# Antibody substitutions against proteasome subunit beta 1

The target was proteasome subunit beta 1 from the TACK group of archaea: MTTTVGIAVKDGVVLATDKRVTAGYYIAHKRGEKIWKIDDHVAATMSGGVADLQSVLSFLTLRAHEYKIEYKRPIPISALVNYMSLILFYSRPYIYIVHSIIGGVDEEEGAVLYMVDWLGTVTKEKYIATGSGSPYAKGALEVGYREDMTLEDAVDLAIKAVKAAIRNDPGSGEGIDVVVITRKEGFKRVFTTQQKLVLPSL

The starting binder was an antibody Fv with these heavy and light variable domains: VH: QITLKESGPTLVKPTQTLTLTCTFSGFSLSELFMKASWIRQPPGKALEWLALIRSDDRKSNNPSLKSRLTVTKDTSKNQVVLTMTNMDPVDTATYYCARLEPPHYIYYWGQGTLVTVSS VL: DIQMTQSPSSLSTSVGDRVTITCRASQGIYDDLAWYQQKPGKAPKLLIYEASRLQSGVASRFSGSGSGTDFTFTISSLQPEDVATYFCQQIGSRPTTFGQGTKLEIK

In silico complex, binder last:
């Protein structure tokens, strides 16, 4: 149960998510983090089974690192997305329960977003929402998206979209995590709600 | 450490133009996703938002004062400037500069400067 | 414009007492509300954001609750250093607007 959002503009991409932890799914990862940094120029959102997501995204991270060592340049985002698609498609009959936004900036495509689903289906879009809160987030994105948006406009819209999902989807909540990826600064966390440990009532 | 300091005249005559400068320390105005704002508090009254300038230079003014307000920023001097025309005694207030950060709350305030408008 | 009505305008109570201050918005603002503390001669300080989230470095005796139009700020046990004016701010609609403040004093 999750809301994830991506927006691509001329100068970069925005990835934003809620921070609600479904019982058992995020025990081994930082609590409430649903954005996985693959490299300085590319990241993925996490929607689906945590173990499947961690397995696939760890492998993509390793591949991106190997590519950079071998070719002395960041992996093209389309190549990374195709690799993910091949992993998911050719793992049949095993099905990874994953639904990810892959977003970043590279020299070939500029700022791009891809959605990769559990079948290995890949779509390229200017804005994407995934997870249980996606209907609410998508509504906000449809109303607010403009072709000429600045990166700051996109951050504001992404926060609004995730808030709309948190307000309406019982599966989404506990704050907001926002990341931008730009050519100049790479991966930068803009804001994340700080979560507190709450001891159970005895 | 981020600090904000307002500077400018403390006494202004009616009809004159007020110019206030906010100098930022501990960060650059070229940083993404911050917003600088001006807010005033007349003696004994609620705070009133005046104007905002974004890191991408987009601006917005309080509609009730829109024609009187100009906000600009000089990133080389790390300064934000408020200009307010046609001052009147009712504009007597403490003027604050402020920094907003996502998710759009005021995390840093200046100490404020009292501006008195009288003949 | 959204009017923010804050109550009470002043409050005098004893150290250790529970303090409650309210803000009411003239129309719904979800949880887009902040609470600030302003000590005499000092800049305001953010205490609570998103109606109920405690800002980093703020004492746990401060809390906020509410959504929609009715919001409450609470000090669970008043301390001498809490003498200040407290005010709310809505950020859900342009222009952002503030409550008139509550001056808190100790008997």
């Amino acid at each position: 149960m999750t809301t994830t959002v991506g927006i691509a503009v001329k100068d970069g991409v925005v990835l934003a998510t809620d921070k609600r932890v479904t019982a058992g799914y995020y025990i081994a990862h930082k609590r409430g983090e649903k954005i996985w940094k693959i490299d300085d120029h590319v990241a993925a959102t996490m929607s689906g089974g945590v173990a499947d997501l961690q397995s696939v995204l760890s492998f993509l991270t390793l591949r991106a690192h190997e590519y950079k060592i071998e070719y002395k340049r960041p992996i093209p985002i389309s190549a990374l997305v195709n690799y993910m698609s091949l992993i998911l498609f050719y793992s049949r009959p095993y099905i990874y329960i994953v639904h990810s936004i892959i977003g970043g900036v590279d020299e070939e495509e500029g700022a791009v977003l891809y959605m990769v689903d559990w079948l290995g289906t890949v779509t390229k879009e200017k804005y994407i929402a995934t997870g249980s809160g996606s209907p609410y987030a998508k509504g906000a994105l449809e109303v607010g998206y403009r072709e000429d948006m600045t990166l700051e406009d996109a951050v504001d819209l992404a926060i609004k979209a995730v808030k709309a999902a948190i307000r309406n989807d019982p599966g989404s909540g506990e704050g907001i995590d926002v990341v931008v990826i730009t050519r100049k600064e790479g991966f930068k966390r803009v804001f994340t709600t700080q979560q507190k440990l709450v001891l159970p009532s005895l | 450490q981020i600090t904000l300091k307002e500077s400018g005249p403390t006494l202004v005559k009616p009809t004159q133009t007020l110019t206030l400068t906010c100098t930022f320390s501990g960060f650059s105005l070229s940083e993404l996703f911050m917003k600088a704002s001006w807010i005033r508090q007349p003696p004994g009254k609620a705070l009133e938002w005046l104007a905002l300038i974004r890191s991408d230079d987009r601006k917005s003014n309080n509609p009730s004062l829109k024609s009187r307000l100009t906000v600009t920023k000089d990133t080389s001097k790390n300064q934000v400037v408020l200009t307010m025309t046609n001052m009147d005694p009712v504009d007597t207030a403490t003027y604050y500069c402020a920094r907003l950060e996502p998710p759009h709350y005021i995390y840093y305030w200046g100490q404020g400067t009292l501006v008195t408008v009288s003949s | 414009d959204i009017q923010m009505t804050q109550s009470p305008s002043s409050l005098s109570t004893s150290v250790g007492d529970r303090v409650t201050i309210t803000c009411r918005a003239s129309q719904g603002i979800y949880d887009d509300l902040a609470w600030y503390q302003q000590k005499p001669g000092k800049a305001p300080k953010l205490l609570i954001y998103e109606a109920s989230r405690l800002q980093s470095g703020v004492a746990s005796r401060f809390s906020g609750s509410g959504s929609g139009t009715d919001f409450t700020f609470t000090i669970s046990s008043l301390q001498p250093e809490d003498v200040a004016t407290y005010f709310c701010q809505q950020i859900g609609s342009r222009p952002t607007t503030f409550g008139q403040g509550t001056k808190l004093e100790i008997k």

The site centred on a target helix carrying acidic Glu152, Asp153 and Asp156. Beside them, target Leu151 and Val155 formed a hydrophobic patch with strand residues Val180 and Val190. The heavy chain covered both features, while the light chain met target Lys163, Arg167 and Thr193.

All structures and binding changes here were computed by a model, not measured. Binder residues are labelled heavy or light, and numbering is sequential along each chain.

## The acidic helix and the hydrophobic patch

The first variant, heavy Arg58→Tyr, replaced a positive charge lying near target Arg146. Predicted affinity decreased. The tyrosine found no lasting partner, so removing an apparent repulsion was not enough; the arginine's charge may have suited the acidic helix nearby.

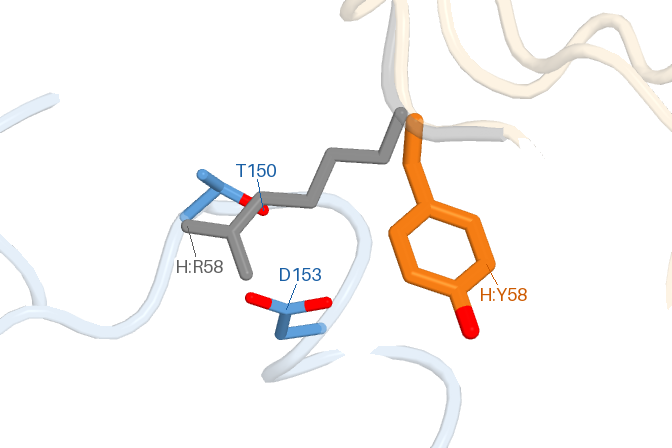
Heavy Arg58→Tyr, with the old side chain in gray, the new one in orange, and target Thr150 and Asp153 in blue. Here and below, any dashes link polar atoms that lie close in one sampled model; the discussion ignores those that don't recur across predictions.

Heavy Arg54→Val changed a residue that hydrogen-bonded to target Thr150 and formed salt bridges with Glu152 and Asp153. This variant ranked far worse than the start. The model could not place it reliably, so blaming the lost charge pairing is only an inference.

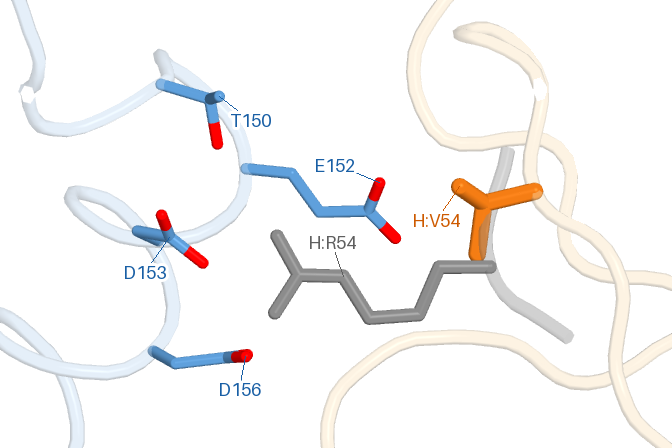
Heavy Arg54→Val beside target Thr150, Glu152, Asp153 and Asp156.

Heavy Phe33→Met replaced a ring resting against target Leu151, Glu152, Val155, Val180 and Val190. The result was a predicted loss, and the starting design was kept. Methionine made a backbone hydrogen bond to target Glu152 but left Leu151 and Val180 to heavy Leu32. Its flexible chain probably filled the patch less firmly.

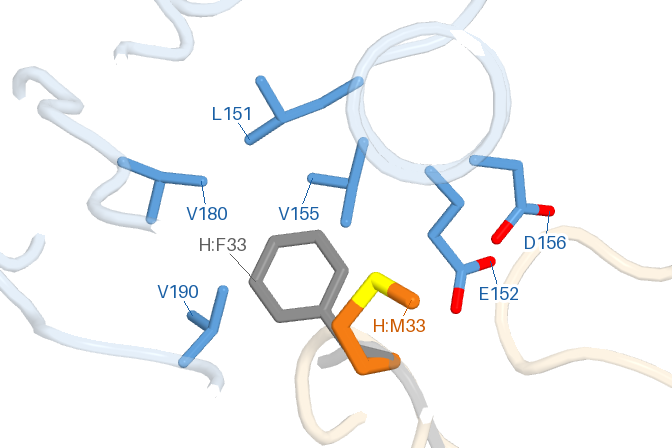
Heavy Phe33→Met among target Leu151, Glu152, Val155, Val180 and Val190.

The next variant combined heavy Lys35→Arg, heavy His104→Tyr and light Arg53→Phe. The lysine had formed a salt bridge and the histidine a hydrogen bond with target Asp156, while the light arginine had touched target Thr193. Predicted affinity increased, and this became the best design so far.

Heavy Arg35 bridged both target Glu152 and Asp156, as its broad guanidinium group allowed. Heavy Tyr104 kept the hydrogen bond and also lay against target Asp156, and light Phe53 reached target Glu174 as well as Thr193. Heavy Arg54 traded its bond to target Thr150 for a salt bridge with Asp156. Fuller charge pairing and packing plausibly helped, but no single substitution could be credited.

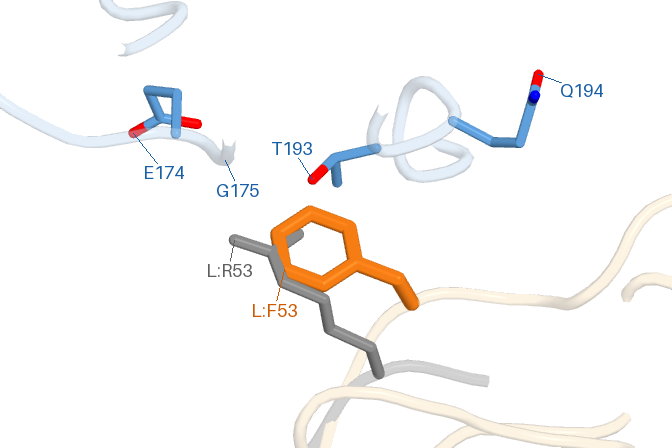
Light Arg53→Phe near target Glu174, Gly175, Thr193 and Gln194.

## The Glu185 loop and the helix face

Heavy Leu32→Ser shortened a side chain that now leaned on target Glu185. Predicted affinity was essentially unchanged, and leucine stayed. Serine hydrogen-bonded to the same glutamate, perhaps exchanging one modest contact for another.

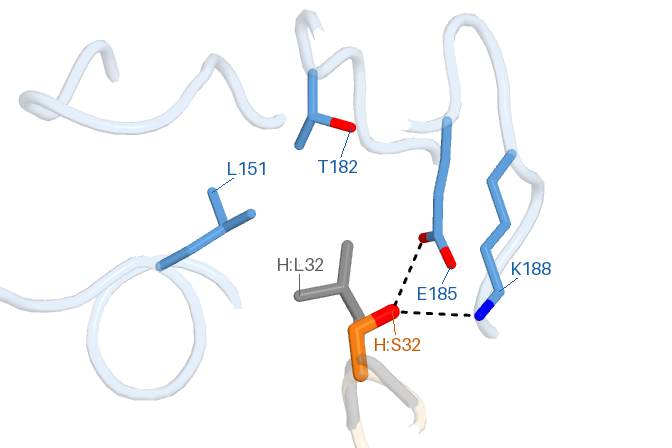
Heavy Leu32→Ser with target Leu151, Thr182, Glu185 and Lys188.

Heavy Pro102→Phe altered a residue seated against target Val155 and Val190. A large predicted loss followed. Phenylalanine kept those partners and added target Ile159 and Phe191, but heavy Ser55 and Asp56 lost contacts with target Glu152. The bulky ring may have shifted the binder, or the loop may have needed proline's rigidity to some degree.

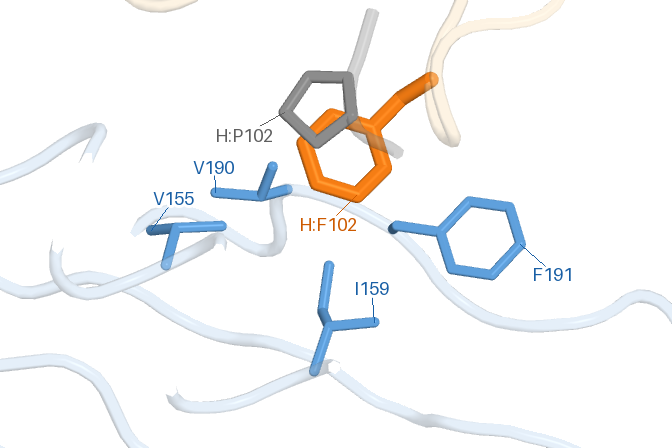
Heavy Pro102→Phe against target Val155, Ile159, Val190 and Phe191.

Heavy Arg35→Val replaced the side chain bridging target Glu152 and Asp156. It was inferior by the score to the best design so far. Valine held no consistent contact, and heavy Arg54 also lost its salt bridge to target Asp156. This position seemed to need length and positive charge.

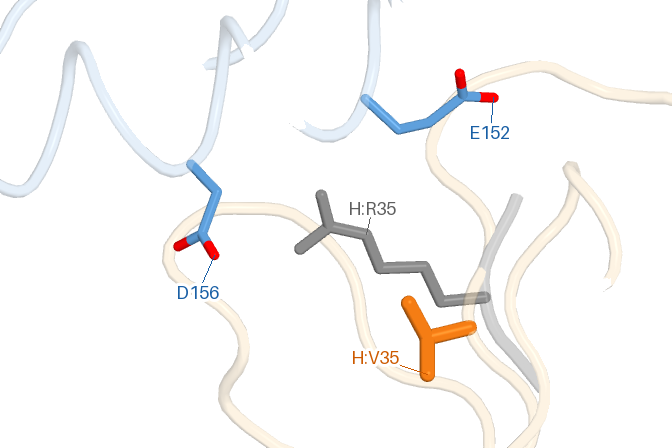
Heavy Arg35→Val opposite target Glu152 and Asp156.

Heavy Leu32→Arg, Arg54→Asn and Pro102→Leu came together. On the target, the leucine had touched Glu185, the arginine all three helix acids, and the proline Val155 and Val190. The variant ranked about level and was not adopted. Heavy Arg32 and Asn54 only grazed the target, whereas heavy Leu102 kept both valines and added target Phe191. Several polar links disappeared, so the contacts did not readily explain the tie, though the extra packing may have compensated.

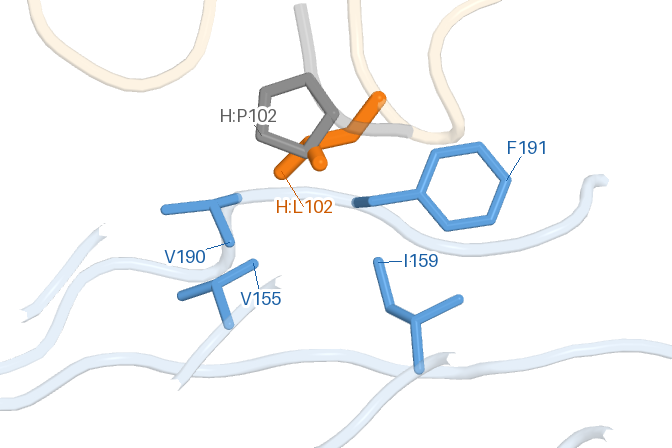
Heavy Pro102→Leu against target Val155, Ile159, Val190 and Phe191.

Another variant joined heavy Leu32→His, heavy Arg35→Gly and light Phe53→Met. The old residues had met, respectively, target Glu185, the Glu152 and Asp156 pair, and Glu174 with Thr193. It was expected to be a weaker binder. Histidine added target Leu151 and Thr182, but glycine offered no salt bridges and methionine retained only Thr193. Losing heavy Arg35 was a likely contributor, given the earlier valine result, although it was not isolated here.

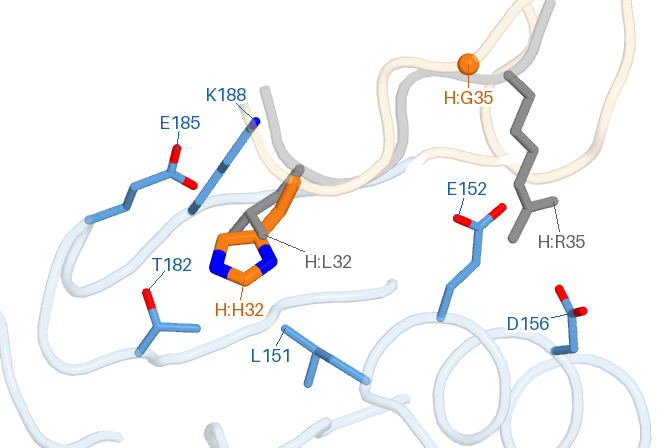
Heavy Leu32→His and Arg35→Gly with target Leu151, Glu152, Asp156, Thr182 and Glu185.

Heavy Leu32→Gly, Arg35→Val and Arg54→Asn changed the residue beside target Glu185 and both arginines paired with the helix acids. Predicted affinity fell. Glycine and asparagine merely brushed target Glu152, valine had no stable partner, and heavy Tyr104 lost its hydrogen bond. The target's acids were probably left short of countercharge.

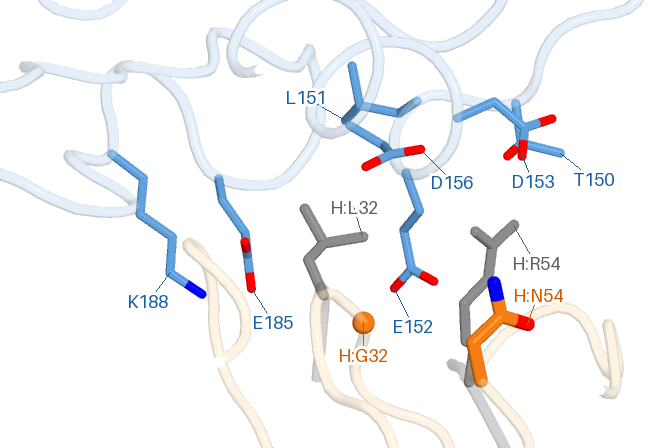
Heavy Arg54→Asn and Leu32→Gly with target Glu152, Asp153, Asp156 and Glu185.

Heavy Leu32→Arg was then made alone, again at the contact with target Glu185. It brought neither a predicted gain nor a loss, and was not kept. Arginine formed a salt bridge with that glutamate, but heavy Ser55, Pro102 and Tyr104 each gave up a contact with the helix, possibly cancelling any benefit.

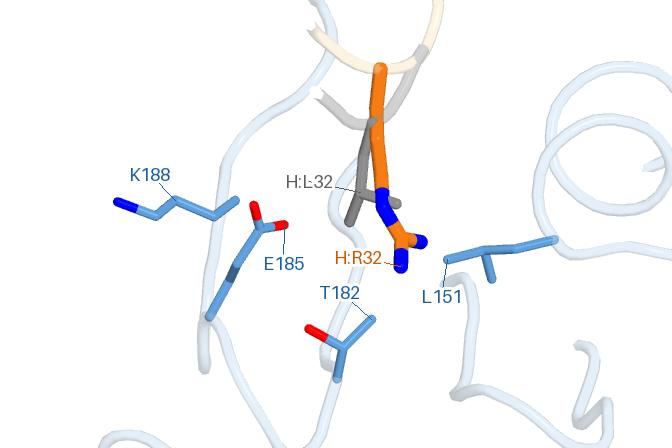
Heavy Leu32→Arg near target Leu151, Thr182, Glu185 and Lys188.

## The hydrophobic patch and its borders

Heavy Phe33→Ile exchanged the ring lying on target Leu151, Glu152, Val155, Val180 and Val190 for a branched aliphatic group. This variant was superior by the score and became the best design so far.

Isoleucine touched the same residues, and the differences appeared around it. Heavy Ser30 gained a backbone hydrogen bond to target Lys184, heavy Glu31 a salt bridge with target Lys188, and heavy Leu32 a contact with target Thr182. The compact side chain may have let the loop settle closer while still covering the patch.

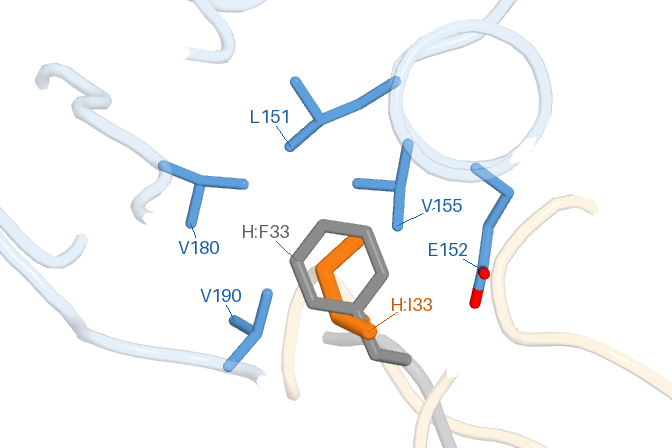
Heavy Phe33→Ile among target Leu151, Glu152, Val155, Val180 and Val190.

Heavy Leu32→Phe, Ile33→Trp and Asp56→Gln followed. The leucine had lain along target Thr182, Lys184 and Glu185, the isoleucine had covered the patch, and the aspartate had hydrogen-bonded to target Thr150. The combination ranked worse. Phenylalanine moved onto the patch, tryptophan covered only part of it while bonding to target Asp156, and glutamine scarcely reached Thr150. The links to target Lys184 and Lys188 vanished, suggesting that the two large rings had displaced the loop, though the glutamine could also have contributed.

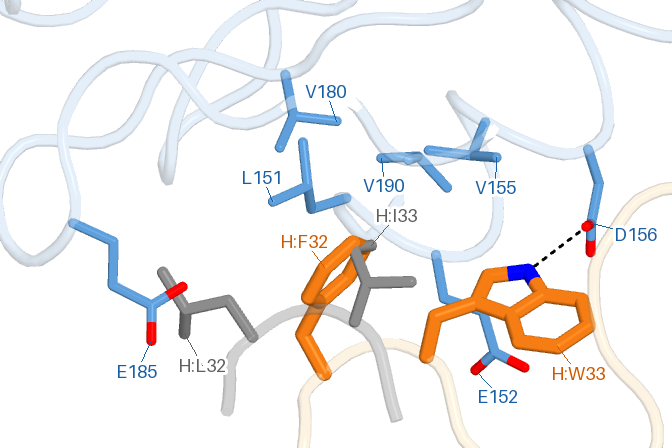
Heavy Leu32→Phe and Ile33→Trp with target Leu151, Glu152, Val155, Asp156 and Val180.

Heavy Tyr104→Arg replaced the ring that rested on target Asp156 and hydrogen-bonded to it. Predicted affinity decreased. Despite its complementary charge, arginine made no persistent contact, and heavy Pro102 lost touch with target Val190. With heavy Arg35 and Arg54 already paired to that aspartate, another cation probably offered less than the ring had.

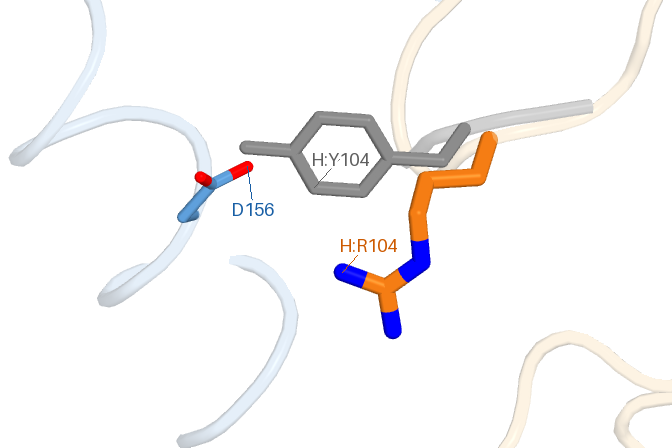
Heavy Tyr104→Arg beside target Asp156.

Heavy Ser30→Leu changed a residue linked to target Lys184 by a backbone hydrogen bond. The variant ranked about the same, and serine was retained. Leucine preserved the bond, which apparently depended little on the side chain.

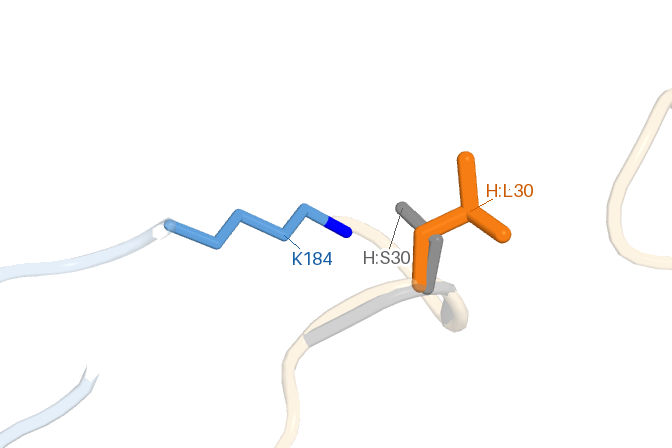
Heavy Ser30→Leu beside target Lys184.

## The interface as a whole

The best design overall carried heavy Phe33→Ile, Lys35→Arg and His104→Tyr, together with light Arg53→Phe. It ranked far better than the start, and its interface was predicted with confidence.

Its sequence was: VH: QITLKESGPTLVKPTQTLTLTCTFSGFSLSELIMRASWIRQPPGKALEWLALIRSDDRKSNNPSLKSRLTVTKDTSKNQVVLTMTNMDPVDTATYYCARLEPPYYIYYWGQGTLVTVSS VL: DIQMTQSPSSLSTSVGDRVTITCRASQGIYDDLAWYQQKPGKAPKLLIYEASFLQSGVASRFSGSGSGTDFTFTISSLQPEDVATYFCQQIGSRPTTFGQGTKLEIK

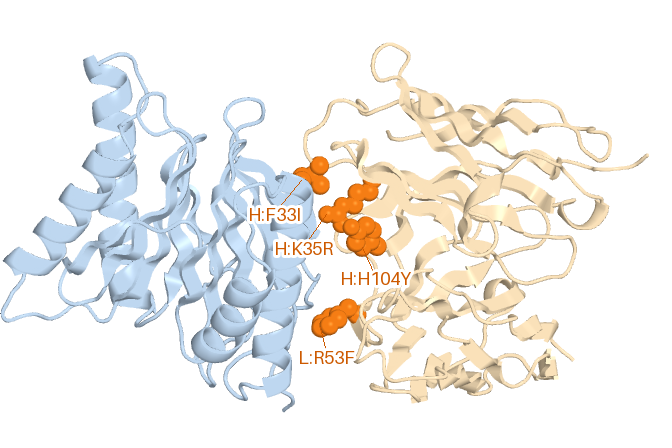
The whole final complex, with the target in pale blue, the binder in pale orange, and side chains that differ from the start as orange spheres.

The predictions favored positive charge facing the target's acidic helix, supplied by arginines at heavy 35 and 54. Every variant that removed heavy Arg35 ranked worse, while losing heavy Arg54 was tolerated only in one combination. Over the hydrophobic patch, they favored compact, branched isoleucine at heavy 33 and proline at heavy 102. Tyrosine was preferred to arginine at heavy 104, and arginine to tyrosine at heavy 58.

On the light chain, Asp31, Asp32 and Glu50 paired with the target's basic Lys163 and Arg167, but were never varied, and light Phe53 was never tested alone. Heavy 30 and 32 tolerated the single substitutions tried. The changes to avoid, by these predictions, were valine or glycine at heavy 35, valine at heavy 54, methionine at heavy 33, phenylalanine at heavy 102, and possibly paired large rings at heavy 32 and 33.